# Fitting a helical minibinder to cyanophage Pam3 gp18

The target is a cyanophage baseplate Pam3 plug gp18 domain-containing protein, possibly just one domain of it.

Target sequence: MSVESEAQAFKELMSKLPTGYVKFIPFSARNAVSFEFNGVTVLLSALRYNEYSNCYMFDMSWSSTDIIYGIPIRAGIDILKQYKTPLPNMYASNRTFPSQEVLSWREMNLFLIDVSVLENVQS

Starting design: DIMEIIFQLIYLLILILLKKKSERVIRRVMRRARRIYRRARREGLSNRWFTRKMVKLLKEVFRIAREN

Structure prediction before any mutation:
């Protein structure tokens, strides 16, 4: 009931957005998460803190041979920009103010956002 | 907490959509978003109420983004 109400509220918001793609990725330190995008199954895994870079990192794969290790998570930027992936853009936000550097895992959420579709709607 | 997730998404969308606007414009829109969020938390307003307010705000953000 409360879970169903929350899912409906999120679905309502998504239906009111223009023709862009936005997906919330419930990724946690405890569990890998998988999802499909344009017929490709993507796995995010191994969320961990890297002491050298002072940031959280994760691994991404979308086939047995398409694997990226150690993607650093930084707030407010497209964390996939420097990689060749089948995904559009991925952004991290913390619980309160995502403009901050160095996210706490407990305060972080990941979003898959197709920025090119959003920008095309503007033109 | 879905309301917090929605708020974080709206915050990101404002930054993405208004990236070419002045910091003053972005800050004004963010202040409005934060005010709506804090009201919803303080008064215990529903997720549906909050979502409707965020949709309204997002439509205005798109309008601002289209301005020269």
């Amino acid at each position: 009931m409360s879970v169903e109400s929350e899912a409906q509220a999120f679905k309502e918001l998504m239906s009111k957005l223009p023709t862009g793609y936005v997906k919330f990725i419930p990724f946690s330190a405890r569990n890998a998460v998988s999802f499909e995008f344009n017929g490709v199954t993507v796995l995010l895994s191994a969320l961990r803190y890297n002491e050298y870079s002072n940031c959280y990192m994760f691994d991404m794969s979308w086939s047995s041979t398409d694997i990226i290790y150690g993607i650093p998570i930084r707030a407010g930027i497209d964390i996939l920009k420097q990689y060749k992936t089948p995904l559009p853009n991925m952004y991290a936000s913390n619980r309160t103010f995502p403009s901050q550097e160095v996210l706490s895992w407990r305060e972080m959420n990941l979003f898959l956002i197709d920025v090119s579709v959003l920008e095309n709607v503007q033109s | 907490d879905i309301m917090e997730i929605i708020f974080q998404l709206i915050y990101l969308l404002i930054l993405i959509l208004l990236k070419k606007k002045s910091e003053r414009v972005i800050r004004r829109v963010m202040r409005r978003a934060r005010r709506i969020y804090r009201r919803a938390r303080r008064e215990g307003l529903s997720n549906r109420w909050f979502t409707r307010k965020m949709v309204k705000l997002l439509k205005e953000v798109f309008r601002i983004a289209r301005e020269n």

The binder has 68 residues and three helices. Helix 1 makes most of the contact, laying hydrophobic side chains against the target's Phe10, Leu13 and Met14, in a helix, and Phe24, Tyr91, Phe111 and Ile113, in strands. Helix 3 lies alongside, reaching from target Leu13 to Pro18 and Leu118. Salt bridges join binder Glu4 to target Arg95 and binder Lys19 to target Glu119.

All structures and binding effects here are computed and still await experimental testing. Each mutant is built from and compared with the reference, the best design so far.

## The start of helix 1 and the end of helix 3

Problem: True or false: relative to the starting design, I6N is predicted to favor binding.

Solution: False; it is expected to disfavor binding strongly. Binder Ile6, in helix 1, rests on target Phe10 and Leu13, and with asparagine no reliable complex emerges. A polar amide is probably a poor partner for these greasy side chains. Ile6 stays.

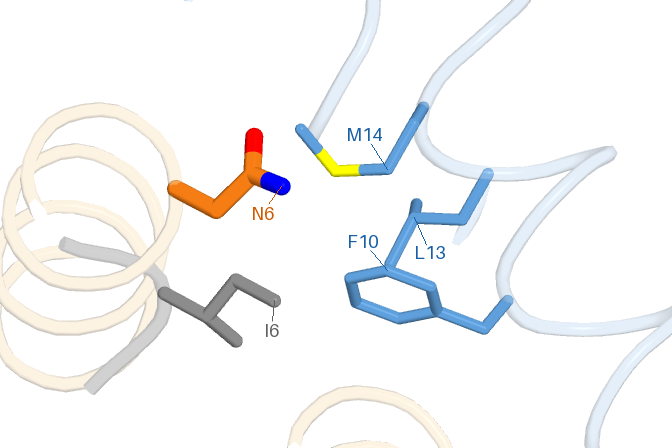
I6N beside target Phe10, Leu13 and Met14, with the old side chain gray, the new one orange and target residues blue. These views use one predicted model apiece and draw its polar contacts as dashes; a bond that most other predictions lack is treated as absent in the text.

Problem: What is the predicted verdict on A65L?

Solution: Neutral. Binder Ala65, late in helix 3, only grazes target Gln122. Leucine packs against it, while binder Phe62 loses contact with target Leu118. The two changes may cancel, and the reference stands.

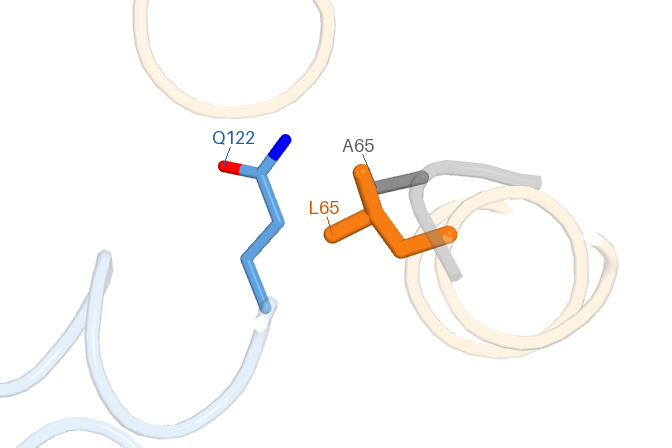
A65L next to target Gln122.

Problem: Do E4L, Q8I and Y11L together leave predicted binding unchanged?

Solution: No, it drops sharply. Along helix 1, Glu4 pairs with target Arg95, Gln8 hydrogen-bonds to target Asn109, and Tyr11 lies on target Phe97. Aliphatic side chains can form neither polar link, which may be why the mutant has no dependable placement. No single substitution can be blamed, and none is kept.

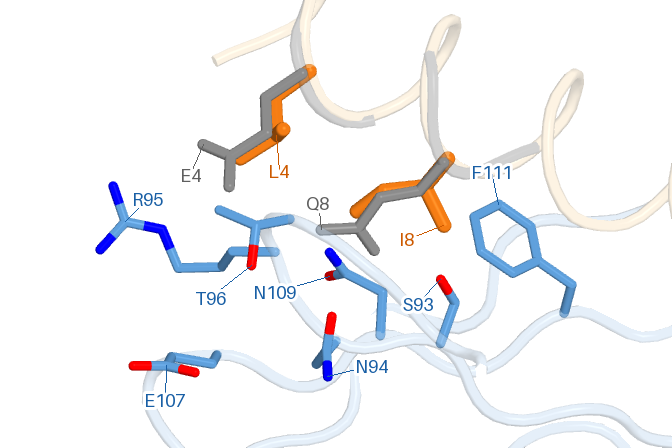
Q8I and E4L laid onto the earlier pose, near target Ser93, Asn94, Arg95 and Asn109.

Problem: Does I5M make the modelled binder stickier?

Solution: No, about equally sticky. Ile5, in helix 1, contacts target Phe24 and Phe111. Flexible methionine keeps both and adds Phe10 and Asn109; elsewhere, binder Leu12 gains target Gly76 and binder Phe62 loses target Leu118. More contacts need not mean a better design, and Ile5 remains.

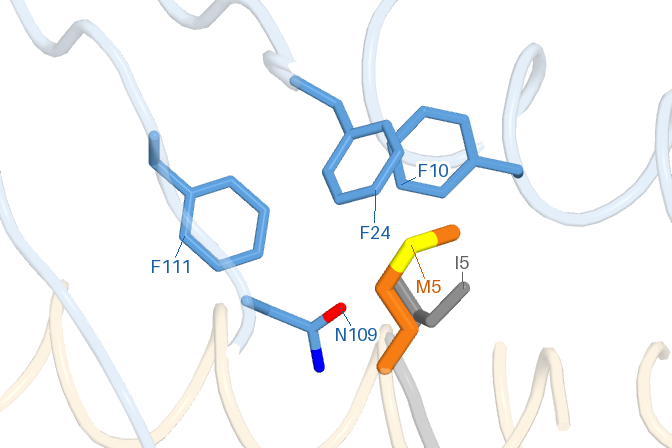
I5M among target Phe10, Phe24, Asn109 and Phe111.

## Where helices 1 and 3 meet the target together

Problem: Do L12F, T51N and L58Y help or hurt predicted binding?

Solution: They hurt badly. Leu12, in helix 1, sits on target Tyr91, Ser93 and Phe111, while Thr51 and Leu58, in helix 3, touch target Leu13 and Leu17 respectively. The mutant finds no convincing fit. Two bulky rings may crowd the interface, or the amide may suit its hydrophobic neighbor poorly. All three are dropped.

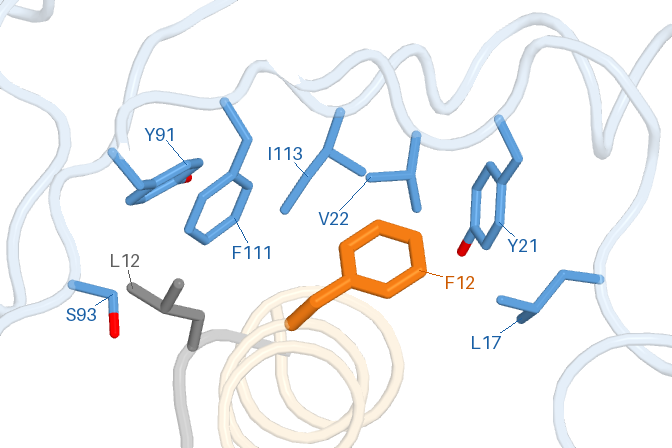
L12F near target Tyr91, Ser93, Phe111 and Ile113.

Problem: True or false: L13E would favor binding in the model.

Solution: False; predicted binding suffers greatly. Binder Leu13, in helix 1, only brushes target Leu17, Ile113 and Leu118, yet glutamate leaves the complex poorly defined. Even a loosely packed position can be a costly place for a charge, presumably because the carboxylate gives up water without finding a partner. The reference holds.

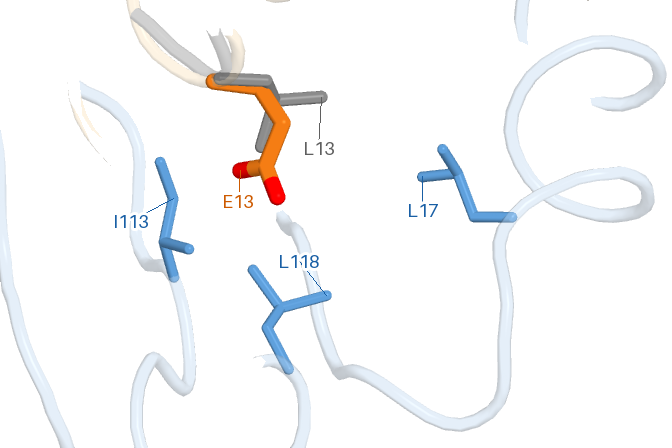
L13E laid onto the earlier pose, facing target Leu17, Ile113 and Leu118.

Problem: And the computed verdict on K19R with F62R?

Solution: Beneficial. In the loop after helix 1, Arg19 keeps lysine's salt bridge to target Glu119. In helix 3, Phe62 packs against target Pro18 and Leu118, whereas Arg62 hydrogen-bonds to the backbones of both and of Val121, which it also leans on. Arginine's several donors suit exposed backbone carbonyls. Helix 1 gains contacts with target Phe10 and Leu118 too, though binder Val55 leaves target Lys16. The new hydrogen bonds are a plausible cause, but the credit belongs to the pair, and this mutant becomes the reference.

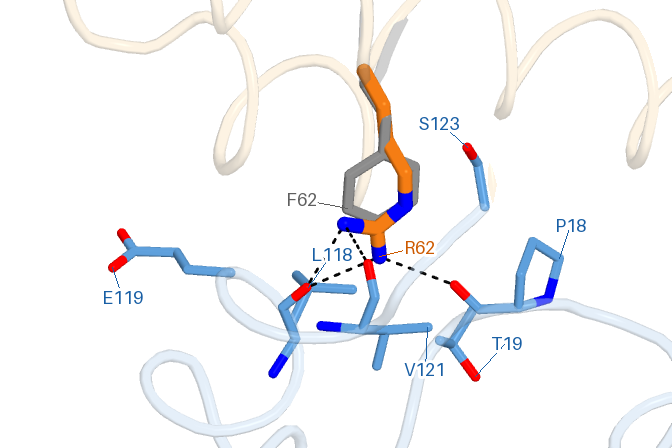
F62R with the old binder laid onto the new pose, near target Pro18, Leu118, Glu119 and Val121.

Problem: Is predicted binding unchanged by I5W and L9F?

Solution: No, it falls a long way. In helix 1, Ile5 fits against target Phe10, Phe24 and Phe111, and Leu9 against Met14, Val22 and Phe111. With both enlarged, the binder has no trustworthy placement. The rings may be too big and rigid for this shared patch, and neither is retained.

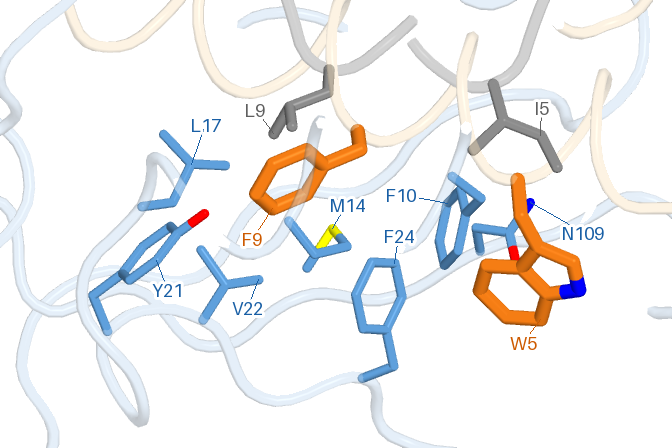
L9F and I5W among target Phe10, Met14, Val22 and Phe24.

Problem: Are L13F and L58M expected to make this binder stickier?

Solution: No, less sticky. Binder Leu13 now touches target Thr19, Ile113 and Leu118, and phenylalanine adds Met14 and Val22. However, Met58 loses leucine's contact with target Pro18. Helix 1 also trades partners: Gln8 gains a hydrogen bond to the backbone of target Arg95, but Tyr11 leaves target Phe97 for Ser99, and Leu12 leaves target Ala92 and Ser93. The ring may be nudging the helix out of place, though either substitution could be responsible. Both are set aside.

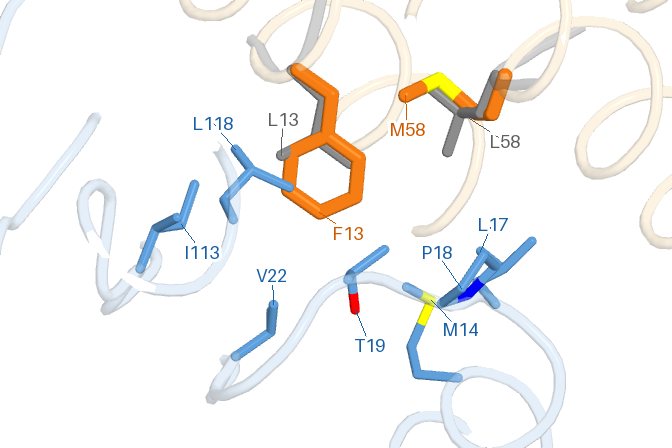
L13F and L58M near target Met14, Pro18, Thr19, Val22, Ile113 and Leu118.

Problem: In the prediction, do L13I, R38E and R48E help or hurt?

Solution: They help. Binder Ile13 keeps target Thr19 and Leu118 but gives up Ile113. Position 38, in helix 2, has no lasting target contact either way, while Glu48, in helix 3, touches target Leu13 where arginine had no steady partner. These contacts do not explain the gain well. The branched side chain or the binder's reduced positive charge could matter, and all three substitutions enter the reference.

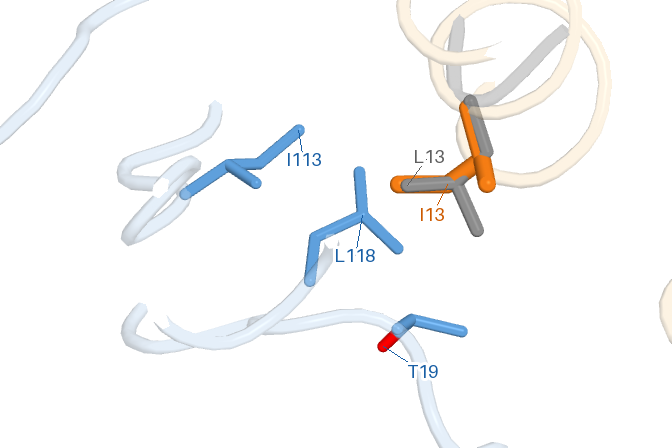
L13I beside target Thr19, Ile113 and Leu118.

## The middle of helix 1 and its flanks

Problem: True or false: I10Y with L12A is predicted to favor binding.

Solution: False; the pair strongly disfavors it. Binder Ile10 hardly reaches target Leu17, whereas Leu12 covers target Tyr91, Ser93 and Phe111. No reliable complex forms in the model. Alanine probably leaves a gap over the strands, though the added tyrosine may also interfere. Neither goes forward.

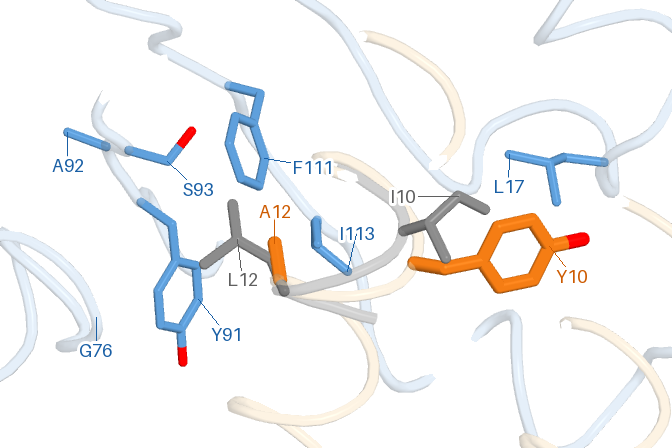
L12A and I10Y near target Leu17, Tyr91, Ser93 and Phe111.

Problem: What verdict does the model give on I2M, L12I and I13L?

Solution: Detrimental, by a wide margin. At the start of helix 1, Met2 extends isoleucine's contact with target Phe10 to Ala9 and Leu13. Binder Ile12 holds target Tyr91 and Phe111 but loses Ser93, and binder Leu13 keeps the same partners as isoleucine. Such modest differences do not account for the loss or reveal its source. The reference is unchanged.

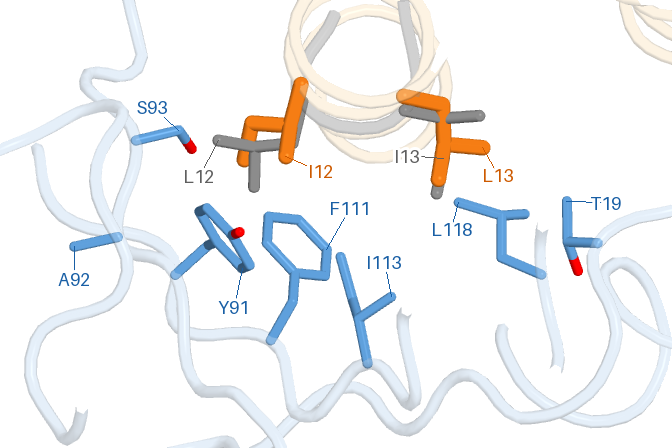
L12I and I13L near target Thr19, Tyr91, Ser93, Phe111 and Leu118.

Problem: Does I13N leave computed binding where it is?

Solution: No, it goes down steeply. Binder Ile13 nestles against target Thr19 and Leu118, and asparagine yields no credible fit. Since glutamate also fares poorly here, the position seems to need a nonpolar side chain, and removing the charge is not enough. Ile13 stays.

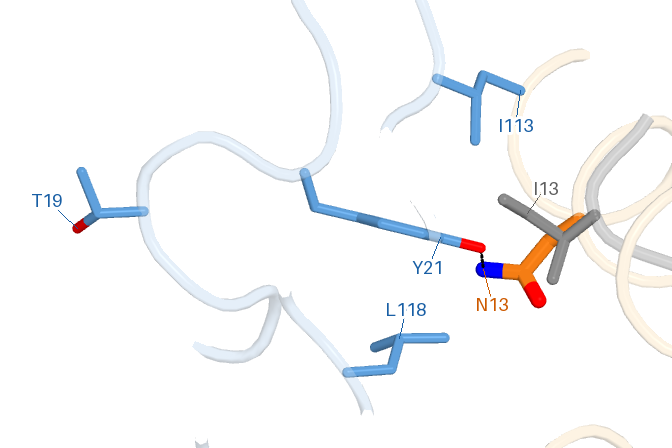
I13N near target Thr19, Tyr21, Ile113 and Leu118.

Problem: Does L12Y make the binder stickier, according to the prediction?

Solution: No, far less sticky. Tyr12 keeps target Tyr91 and hydrogen-bonds to the backbones of Gly76 and Ala92, but gives up leucine's contacts with Ser93 and Phe111. Binder Glu4, Gln8 and Ile16 also lose packing on target Arg95, Asn94 and Leu118 respectively, although Gln8 gains target Phe97. The long ring seems to win its hydrogen bonds at the expense of the helix's seating. Tyrosine is discarded.

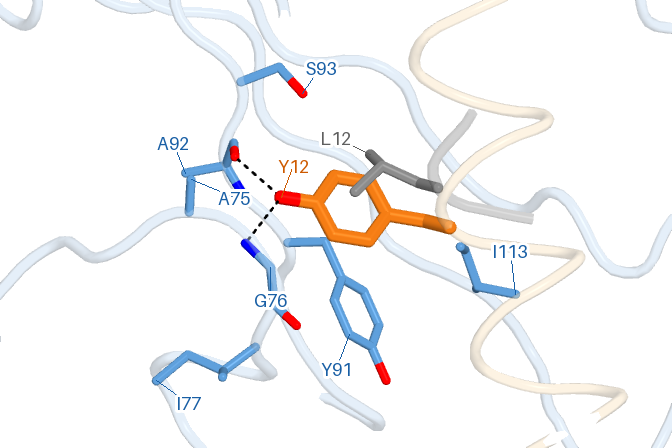
L12Y beside target Gly76, Tyr91, Ala92 and Ser93.

Problem: Should we expect Y11R and T51V to help or hurt?

Solution: The prediction is that they hurt greatly. Binder Tyr11 lies against Phe97 and Pro98 in a target loop, and binder Thr51 touches target Leu13. The mutant's position is unresolved. Losing the ring against that loop is a reasonable suspect, but valine is also a weak helix former, and the effects cannot be separated. Both are left behind.

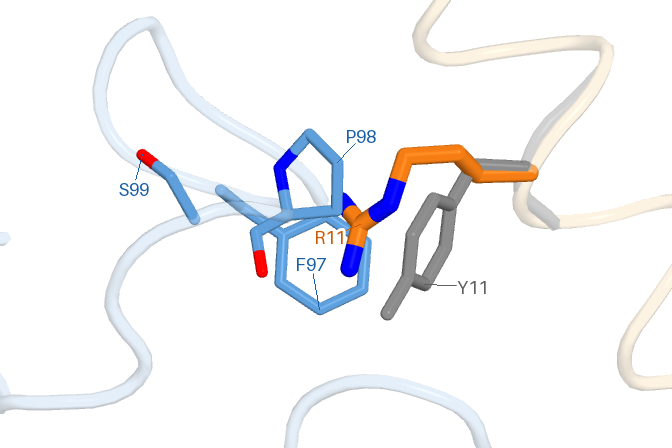
Y11R laid onto the earlier pose, beside target Phe97, Pro98 and Ser99.

Problem: True or false: I2F, L12M and N47H together would favor modelled binding.

Solution: False; they would disfavor it heavily. Binder Ile2 contacts target Phe10, Leu12 rests on the target's strands, and Asn47, in helix 3, just skims target Leu13. The mutant gives no dependable complex to inspect. Extra bulk at position 2 or a floppier chain at 12 might be responsible, and the reference stands.

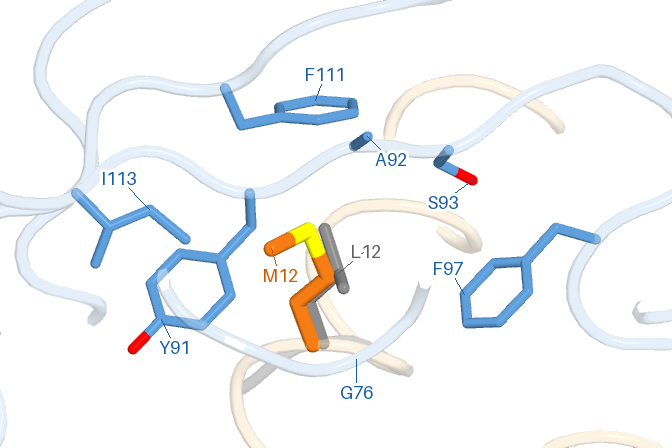
L12M laid onto the earlier pose, near target Tyr91, Ser93, Phe111 and Ile113.

## The target's backbone edge and strand face

Problem: What is the expected verdict on R62H?

Solution: Strongly detrimental. Binder Arg62 hydrogen-bonds to the backbones of target Pro18 and Leu118 and packs against Val121. With histidine, the binder cannot be placed with confidence. Shorter and mostly uncharged, it probably cannot bridge those carbonyls, and it is a more polar packing partner than the original phenylalanine. Arg62 is kept.

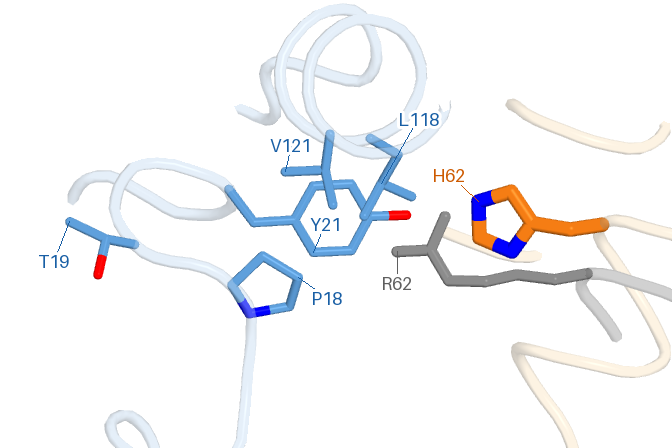
R62H near target Pro18, Leu118 and Val121.

Problem: Does L12I on its own leave predicted binding unchanged?

Solution: No, binding goes up. Binder Ile12 retains target Tyr91 and Phe111 while releasing Ser93, and binder Gln8 loses its packing on target Asn94. Lost contacts cannot explain a gain, though the compact branched shape may sit better on the two rings. The result suggests that the earlier triple mutant suffers from I2M, I13L or the combination. L12I is carried forward.

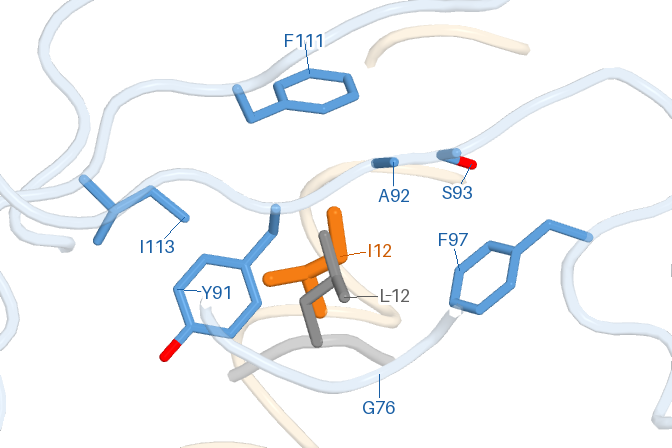
L12I among target Tyr91, Ser93, Phe111 and Ile113.

## The whole interface

This last mutant is the best overall. It carries L12I, L13I, K19R, R38E, R48E and F62R, and is predicted to bind far better than the starting design, with a confidently modelled interface.

Final design: DIMEIIFQLIYIIILILLRKKSERVIRRVMRRARRIYERARREGLSNEWFTRKMVKLLKEVRRIAREN

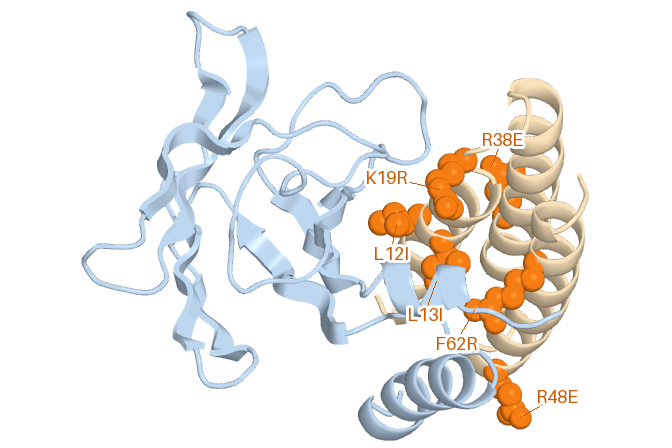
The final complex, with the target pale blue, the binder pale orange and side chains that differ from the start as orange spheres.

What does this target want? The predictions favor medium-sized aliphatic side chains along helix 1: Ile2, Ile5 and Ile6 around target Phe10, Leu9 against target Met14 and Phe111, Ile12 on target Tyr91 and Phe111, and Ile13 and Ile16 by target Leu118. Position 5 also tolerates methionine.

Around that core, they favor keeping binder Tyr11 against target Phe97 and Pro98, along with specific polar partners: binder Glu4 for target Arg95, Gln8 for target Asn109, Arg19 for target Glu119, and Arg62 for the backbone at target Pro18.

They disfavor asparagine at binder position 6, polar or charged residues at 13, tyrosine at 12 and histidine at 62. Aromatic rings at 2, 5, 9 and 13 deserve caution too, although they appear only alongside other substitutions. Above all, the predictions favor side chains that fit closely over those that merely touch more of the target.